The target is ferredoxin (modular protein) from Chromatiaceae, possibly a single domain of it.

Target sequence: MISKVEVIDVACIGCGTCWVACPQAFKEHDIGDDLKALPTGGLGDQHIMRAAAEGCPTLAISLLDEAGLLLFPSEEARAALRASSDW

Starting antibody Fv, numbered sequentially along each chain: VH: QVQLVESGGGVVQPGRSLRLSCAASGFTLSKKMMHWVRQAPGKGLEWVAIILMNGGNTYYADSVKGRFTISRDNSKNTLHLQMNSLRAEDTAIYYCARDVFIPRSGSSSLGMDVWGQGTTVTVSS VL: QSVLTQPPSVSEAPRQRVTISCSGSSSNSGRRRRNWYQQFPGKAPKLLIYYNNNRPSGVSDRFSGSKSGTSASLAISGLQSEDEAYYYCAARYGSGNSVVFGGGTKLTVL

Predicted starting complex, target first:
């Protein structure tokens, strides 16, 4: 089960998909000259949090279990994104 | 070297459909966010649609939502805009534009760094 | 009624400095980073400034951008007749999935 969400700041483009879809887990954060996502520290519906992470165009959202094991994304998915988007 | 070339513009009657194409060269189109932007005669720039890299999620301006579809053909390295139920107010030059994502502290994209020359769509009876 | 507000026109004498403003609302687009685009008549737009104050390769250092709060500015120093063009600011809008352009500013070099 998802017990924690994280956002990789440098990968976040601030599109807002996650904090609109799941405001219980994600919030907008004013970084002074733009907006990016941050975790709220809370959780939302398990399926909605997974959909938000899967819908992140840069795979900036990590989903973790109680033990800290990465549930999403897979290393393969992140590697494929980096190869396809000139990271 | 990096180039975008639009095509498919023309004169059509209201209510008809038209499909625009944008051929990309010098880069892999599916690795970028791609936009359509239009400009009515004598008017400013109006954003129309975006297709994101990875998964290809799409978003539209309210003025075209439900009528226009942005898509890409990775095998041909082309971007498309399917325009249905055309109206007189859709008359414009249509540009495709590339948007580059570069992750780093304080910056996550360049914005629309490469534009095509545009293709003209005229909707009149 | 653009979400980003620009003056419709500005003018200044050669070799002087001009600024073009771009104001957004505090609720969304005003808090977003600004890009600036230059467009000569009959030509496609060109990216001039990205992320408030960065110049792409090939853009003269006479062009500079800044942002304070919800207001952004494009400054052009050492004005030349070749700078006569339309200038558009842009930002992400709504949830950030869409883009909005300002209404554009026509620069005239007197």
């Amino acid at each position: 089960m998802i017990s924690k969400v994280e956002v990789i700041d440098v990968a976040c483009i601030g599109c807002g998909t996650c904090w609109v879809a799941c405001p219980q887990a994600f919030k907008e954060h004013d970084i002074g000259d733009d907006l990016k996502a941050l975790p709220t520290g809370g959780l939302g519906d398990q399926h909605i949090m997974r959909a938000a992470a899967e819908g992140c165009p840069t795979l900036a959202i990590s989903l973790l279990d109680e033990a800290g094991l990465l549930l999403f994304p897979s290393e393969e998915a992140r590697a494929a994104l980096r190869a396809s988007s000139d990271w | 070297q990096v180039q975008l070339v639009e095509s498919g513009g023309g004169v059509v009657q209201p209510g008809r459909s038209l499909r625009l194409s944008c051929a990309a060269s010098g880069f892999t189109l599916s690795k970028k966010m791609m936009h359509w932007v239009r400009q009515a005669p004598g008017k400013g720039l109006e954003w129309v649609a975006i297709i994101l890299m990875n998964g290809g999620n799409t978003y539209y301006a309210d003025s075209v939502k439900g009528r226009f579809t942005i898509s890409r053909d990775n095998s041909k390295n082309t971007l498309h805009l399917q325009m249905n139920s055309l109206r007189a107010e859709d008359t414009a030059i249509y540009y495709c534009a590339r948007d580059v994502f570069i992750p780093r502290s304080g910056s996550s994209s360049l914005g629309m760094d490469v534009w095509g020359q545009g293709t003209t769509v005229t909707v009149s009876s | 009624q653009s979400v980003l507000t620009q003056p419709p026109s500005v003018s200044e004498a050669p070799r002087q400095r001009v600024t073009i403003s771009c104001s957004g609302s505090s609720s969304n687009s005003g808090r977003r980073r600004r890009n600036w685009y230059q467009q000569f008549p009959g030509k496609a737009p060109k990216l001039l400034i990205y992320y408030n104050n960065n110049r792409p390769s090939g853009v003269s250092d006479r062009f500079s951008g800044s942002k304070s709060g919800t207001s952004a500015s494009l400054a052009i120093s050492g004005l030349q007749s070749e700078d006569e063009a339309y200038y558009y600011c842009a930002a992400r809008y709504g949830s950030g999935n869409s883009v909005v352009f300002g209404g554009g500013t026509k620069l005239t070099v007197l």

All structures and outcomes here are computed predictions, and none has been tested by experiment.

What does L:G96S do in CDR-L3 of the binder's light chain (L:)? The change is computed to be favorable. The glycine only grazes target C15, and the serine has no steady contact, so the benefit may be indirect. Nearby, L:N97 gains a hydrogen bond to the backbone of C15 (target residues carry no prefix), perhaps because serine restricts the loop's flexibility. L:R33 also settles against D33, while H:F101 in the heavy chain (H:) leaves W87. This design becomes the template for further changes.

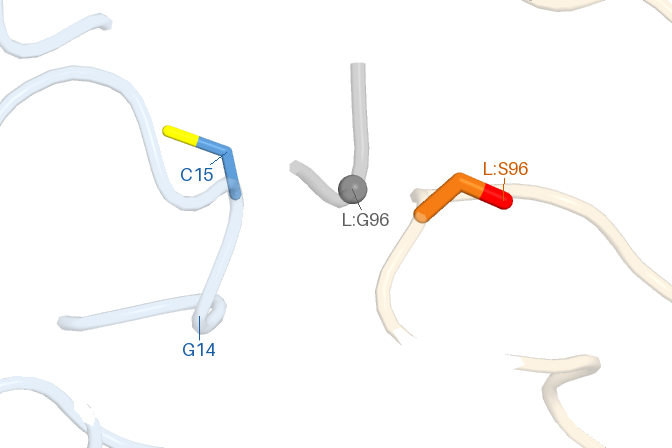
L:G96S beside target G14 and C15, with the old side chain gray, the new one orange and target residues blue. Here and below, any dashes link polar atoms that lie close in one sampled model; only those that persist from model to model count as bonds in the text.

How does H:M53I in CDR-H2 fare? The modelled interaction gets weaker, and the template keeps methionine. That long, flexible side chain lies against P57, T58 and W87, whereas isoleucine only brushes P57 and L81. The shorter, branched residue probably cannot cover the same surface. Its neighbor H:N54 also trades a hydrogen bond to the P57 backbone for bonds to the backbones of E54 and C56.

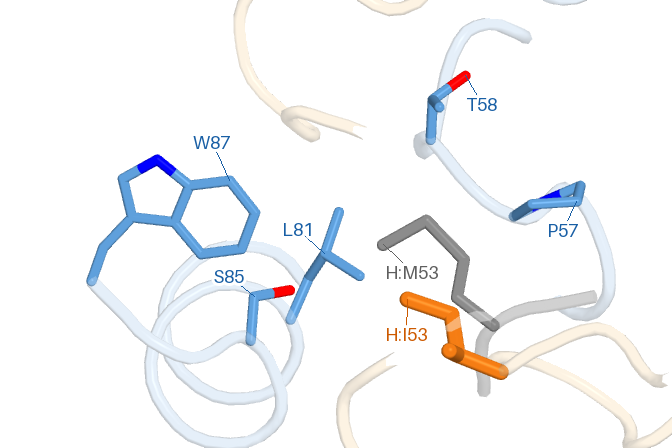
H:M53I with target P57, T58, L81, S85 and W87.

What follows from L:R31N in CDR-L1? It is computed to be unfavorable and is dropped. Arginine forms a salt bridge with D30, while asparagine makes only glancing contact with G32 and D33. A short, neutral side chain seems a poorer partner for this acidic stretch.

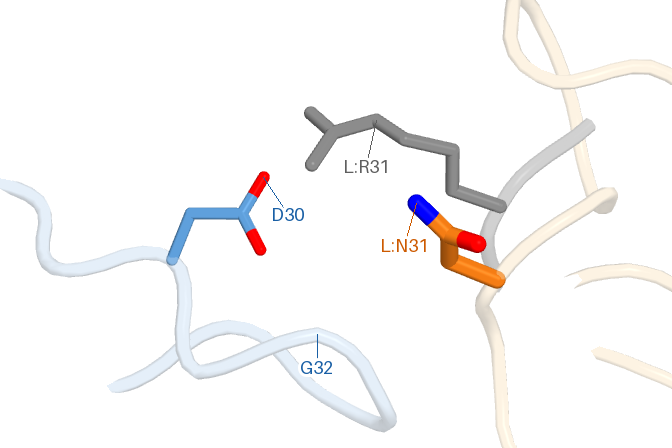
L:R31N with target D30 and G32.

What about L:R33Y, in the same loop? The modelled interaction weakens, so arginine stays. It forms a salt bridge with D34 and rests against D33, with a hydrogen bond between their backbones. Tyrosine instead contacts I13 and D34 and makes a backbone hydrogen bond to D34. The binder shifts, gaining some heavy-chain contacts but losing others, along with the salt bridge from L:R32 to D30. The new contacts apparently do not make up for the lost charge pairing.

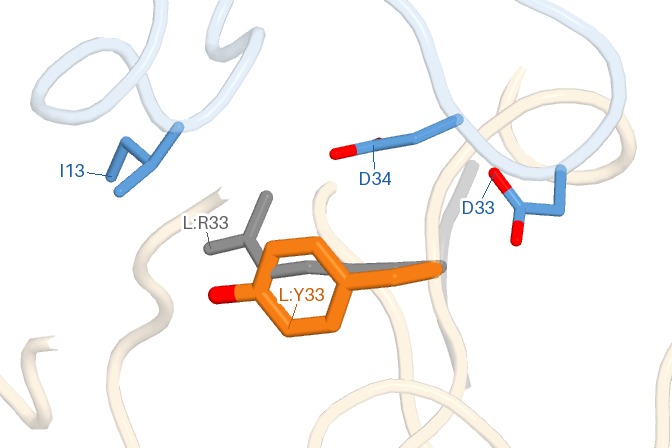
L:R33Y with target I13, D33 and D34, the old binder overlaid on the new pose.

How does the template respond to L:R31K? This change is computed to be unfavorable and is not kept. Lysine preserves the salt bridge with D30, but elsewhere L:R92 loses its salt bridge with D34, and L:Y51 gains a hydrogen bond to that residue. Since both asparagine and lysine fall short, the position may depend on arginine's reach and shape as well as its charge.

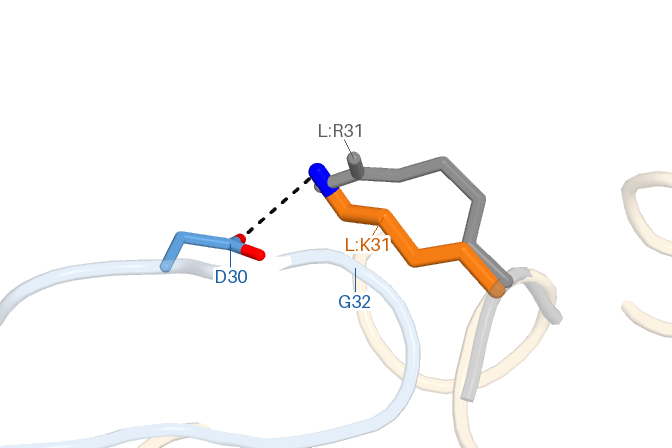
L:R31K with target D30 and G32.

What happens with H:I102T in CDR-H3? The modelled interaction gets stronger. Isoleucine leans on W87, whereas threonine sits against D86, and a small polar side chain plausibly suits that acidic neighbor. Across the interface, L:S95 gains a hydrogen bond to E28, which may also contribute. This design, carrying L:G96S and H:I102T, becomes the template.

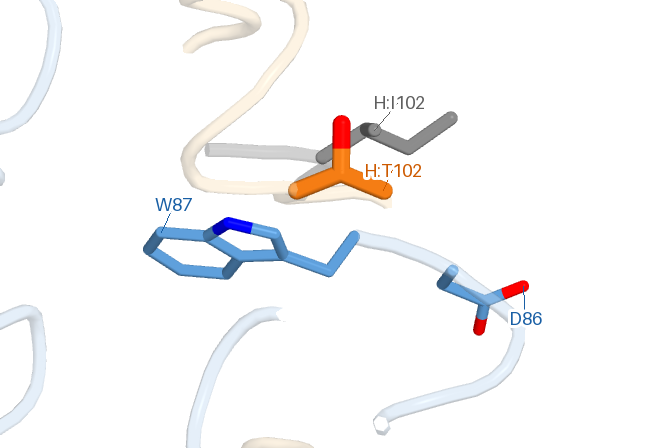
H:I102T with target D86 and W87.

Where does L:R32G in CDR-L1 lead? It is computed to be strongly unfavorable, and the template stands. The arginine makes a salt bridge with D30 and a hydrogen bond to the backbone of target G32, while glycine holds no lasting contact. The binder moves, and the hydrogen bonds from L:R33 to D33 and from L:S95 to E28 disappear. This suggests that L:R32 helps anchor the light chain on the acidic patch.

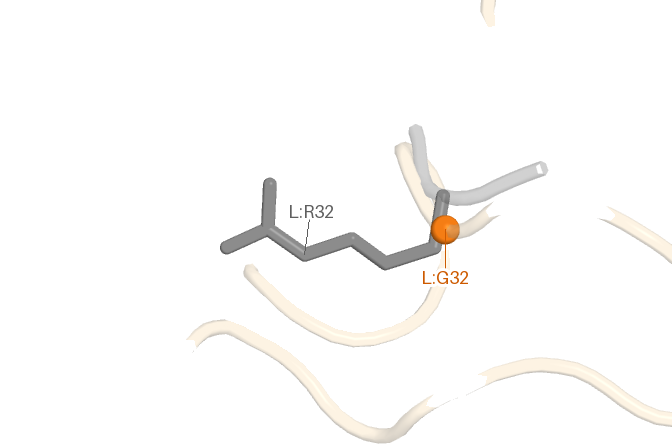
L:R32G, with the old binder overlaid on the new pose.

What is the effect of H:F101W in CDR-H3? The modelled interaction is essentially unchanged, and the template retains phenylalanine. Both rings lie against I13 and T58, and tryptophan also reaches A11. H:M53 gains contact with T58, but H:S109 leaves I13 and L:R92 loses its salt bridge with D34. The site seems to accept either aromatic ring, with gains and losses roughly cancelling.

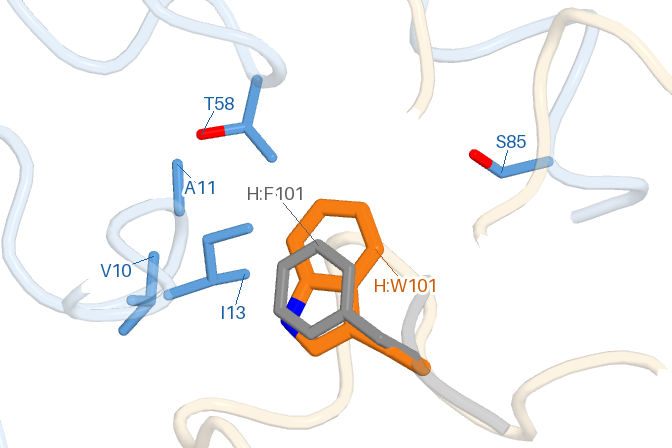
H:F101W with target V10, A11, I13, T58 and S85.

How does a design with L:R92S in CDR-L3 compare? Its modelled interaction is much weaker, and it is set aside. Arginine hydrogen-bonds to the I13 backbone, pairs with the charge of D34 and lies along L35. Serine keeps none of this, probably because it is too short and uncharged. The binder also changes position, and L:S95 loses its hydrogen bond to E28.

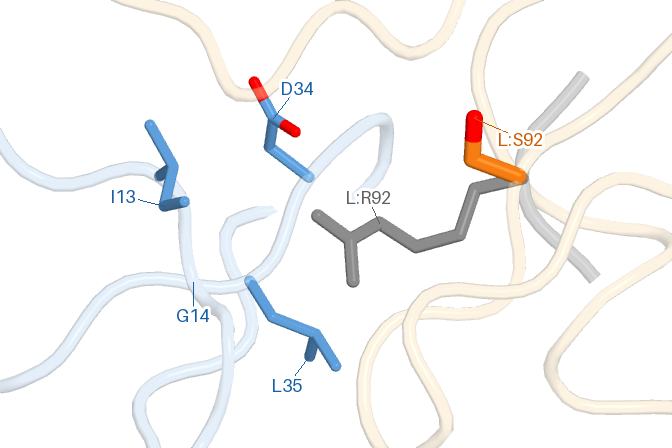
L:R92S with target I13, G14, D34 and L35.

What comes of H:N57L in CDR-H2? The change is computed to be unfavorable, so asparagine remains. It hydrogen-bonds to T17, which leucine can touch but cannot bond with through its side chain. H:L52, H:M53 and H:Y59 all gain contacts while H:S109 loses I13, so the missing polar partner for T17 may outweigh those gains.

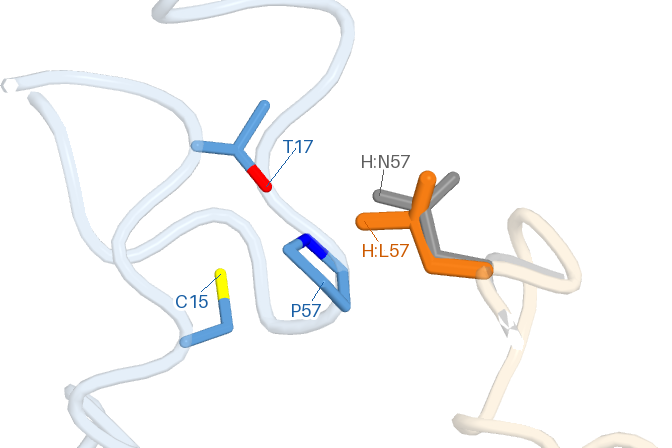
H:N57L with target C15, T17 and P57.

And H:R98N, at the base of CDR-H3? The modelled interaction gets weaker, and the change is left out. Arginine only skims D86, and asparagine has no steady contact, so direct contacts explain little. The cost may lie in removing positive charge near an acidic surface, or in rearrangements elsewhere: H:M33 and H:S109 leave I13 and L:S95 leaves E28, although H:L52 and H:M53 gain contacts.

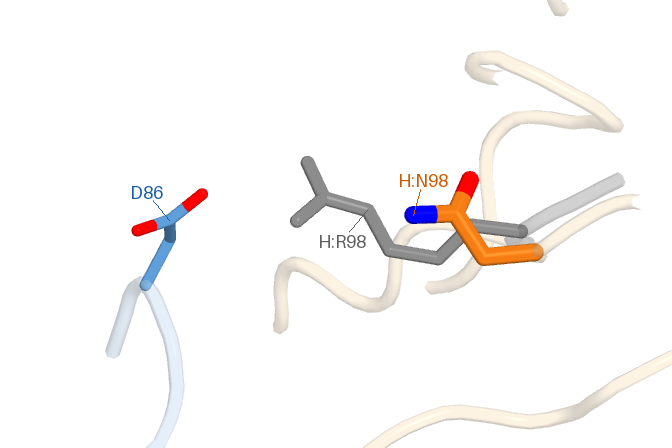
H:R98N with target D86.

What does L:R32I do in CDR-L1? It is computed to be highly unfavorable and is discarded. Where arginine engages D30 and the backbone of target G32, the isoleucine design cannot be placed reliably on the target, so its contacts are unknown. Together with the glycine result, this suggests that hydrophobic bulk cannot replace arginine's charge and hydrogen bonding.

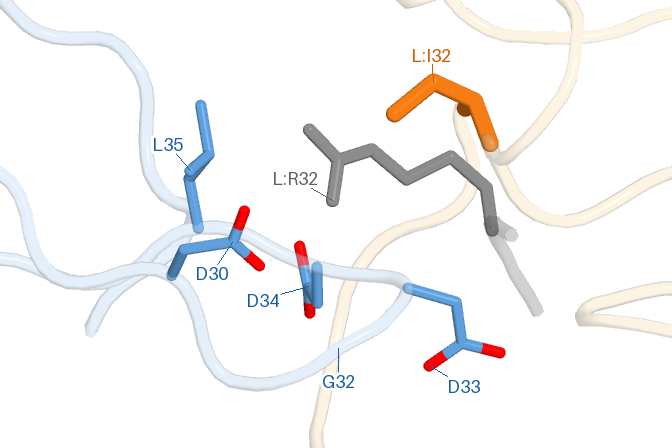
L:R32I with target D30, G32, D33, D34 and L35.

How does L:R92T in CDR-L3 turn out? The modelled interaction becomes far weaker, leaving the template as it is. Like serine, threonine gives up arginine's contacts with I13, D34 and L35, and the bond from L:S95 to E28 again disappears. Neither small hydroxyl side chain appears able to span the gap to the target.

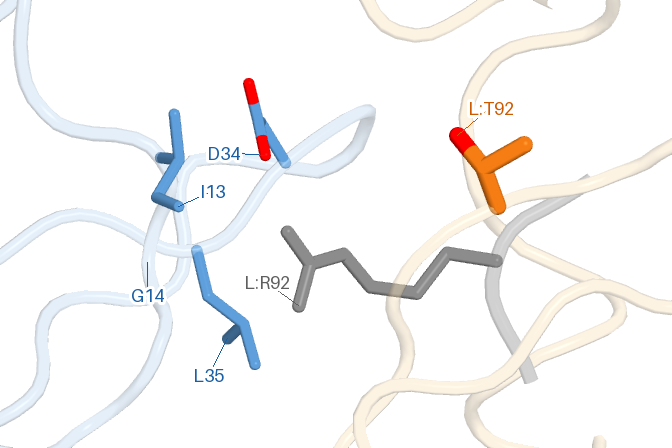
L:R92T with target I13, G14, D34 and L35.

What results from H:G106R in CDR-H3? This design is computed to be unfavorable, and glycine is kept. Glycine scarcely meets V10, while arginine rests against it, so the contacts do not explain the loss. The loop may need glycine's flexibility, or a charged group may sit poorly beside the nonpolar valine.

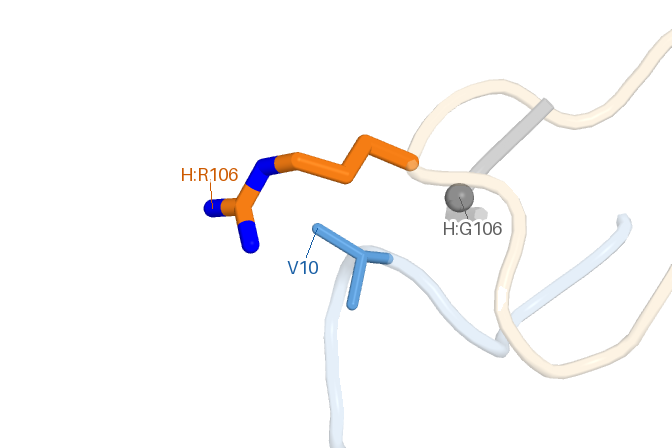
H:G106R with target V10.

How does L:S95L in CDR-L3 fare? The modelled interaction gets much weaker, and serine stays. Both side chains contact L35, but only serine hydrogen-bonds to E28. H:S109 also leaves I13, though that happens with H:F101W at no net cost. The likelier cause is replacing a hydroxyl with a nonpolar group next to a carboxylate.

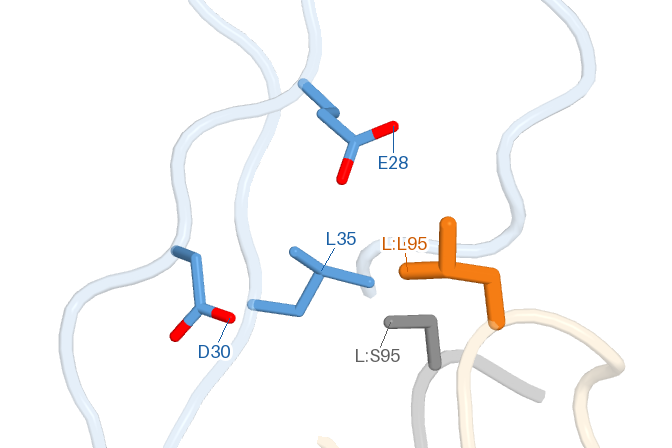
L:S95L with target E28, D30 and L35.

The best design overall carries L:G96S and H:I102T. Its modelled interaction is much stronger than that of the starting antibody, and its interface is predicted with moderate confidence.

Final sequence: VH: QVQLVESGGGVVQPGRSLRLSCAASGFTLSKKMMHWVRQAPGKGLEWVAIILMNGGNTYYADSVKGRFTISRDNSKNTLHLQMNSLRAEDTAIYYCARDVFTPRSGSSSLGMDVWGQGTTVTVSS VL: QSVLTQPPSVSEAPRQRVTISCSGSSSNSGRRRRNWYQQFPGKAPKLLIYYNNNRPSGVSDRFSGSKSGTSASLAISGLQSEDEAYYYCAARYGSSNSVVFGGGTKLTVL

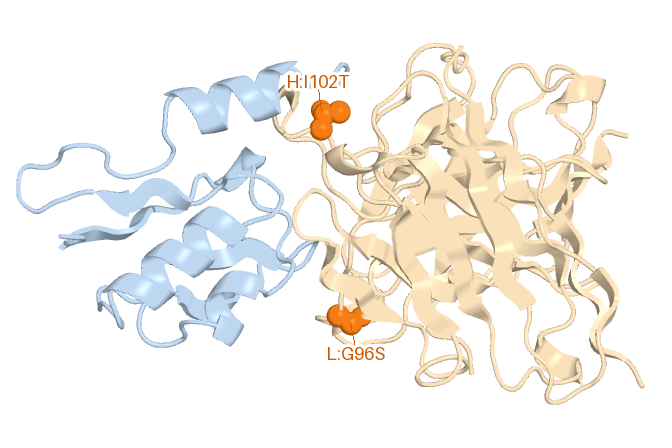
The whole final complex, with the target pale blue, the binder pale orange and the side chains from L:G96S and H:I102T as orange spheres.

Against this target, the predictions favor light-chain arginines facing the acidic stretch of D30, D33 and D34. L:R32 and L:R92 matter most, followed by L:R33 and L:R31, where even lysine falls short. They also favor small polar side chains that supply hydrogen bonds, especially L:S95 to E28 and also H:N57 to T17. H:T102 beside D86 is preferred over isoleucine, and L:S96 over glycine, probably through its effect on the loop.

On the less polar surface around I13, P57 and T58, the predictions favor a flexible methionine at H:53 and accept either phenylalanine or tryptophan at H:101. They argue against removing the arginines, including H:R98, against replacing hydrogen-bonding side chains with leucine, and against putting arginine in place of H:G106.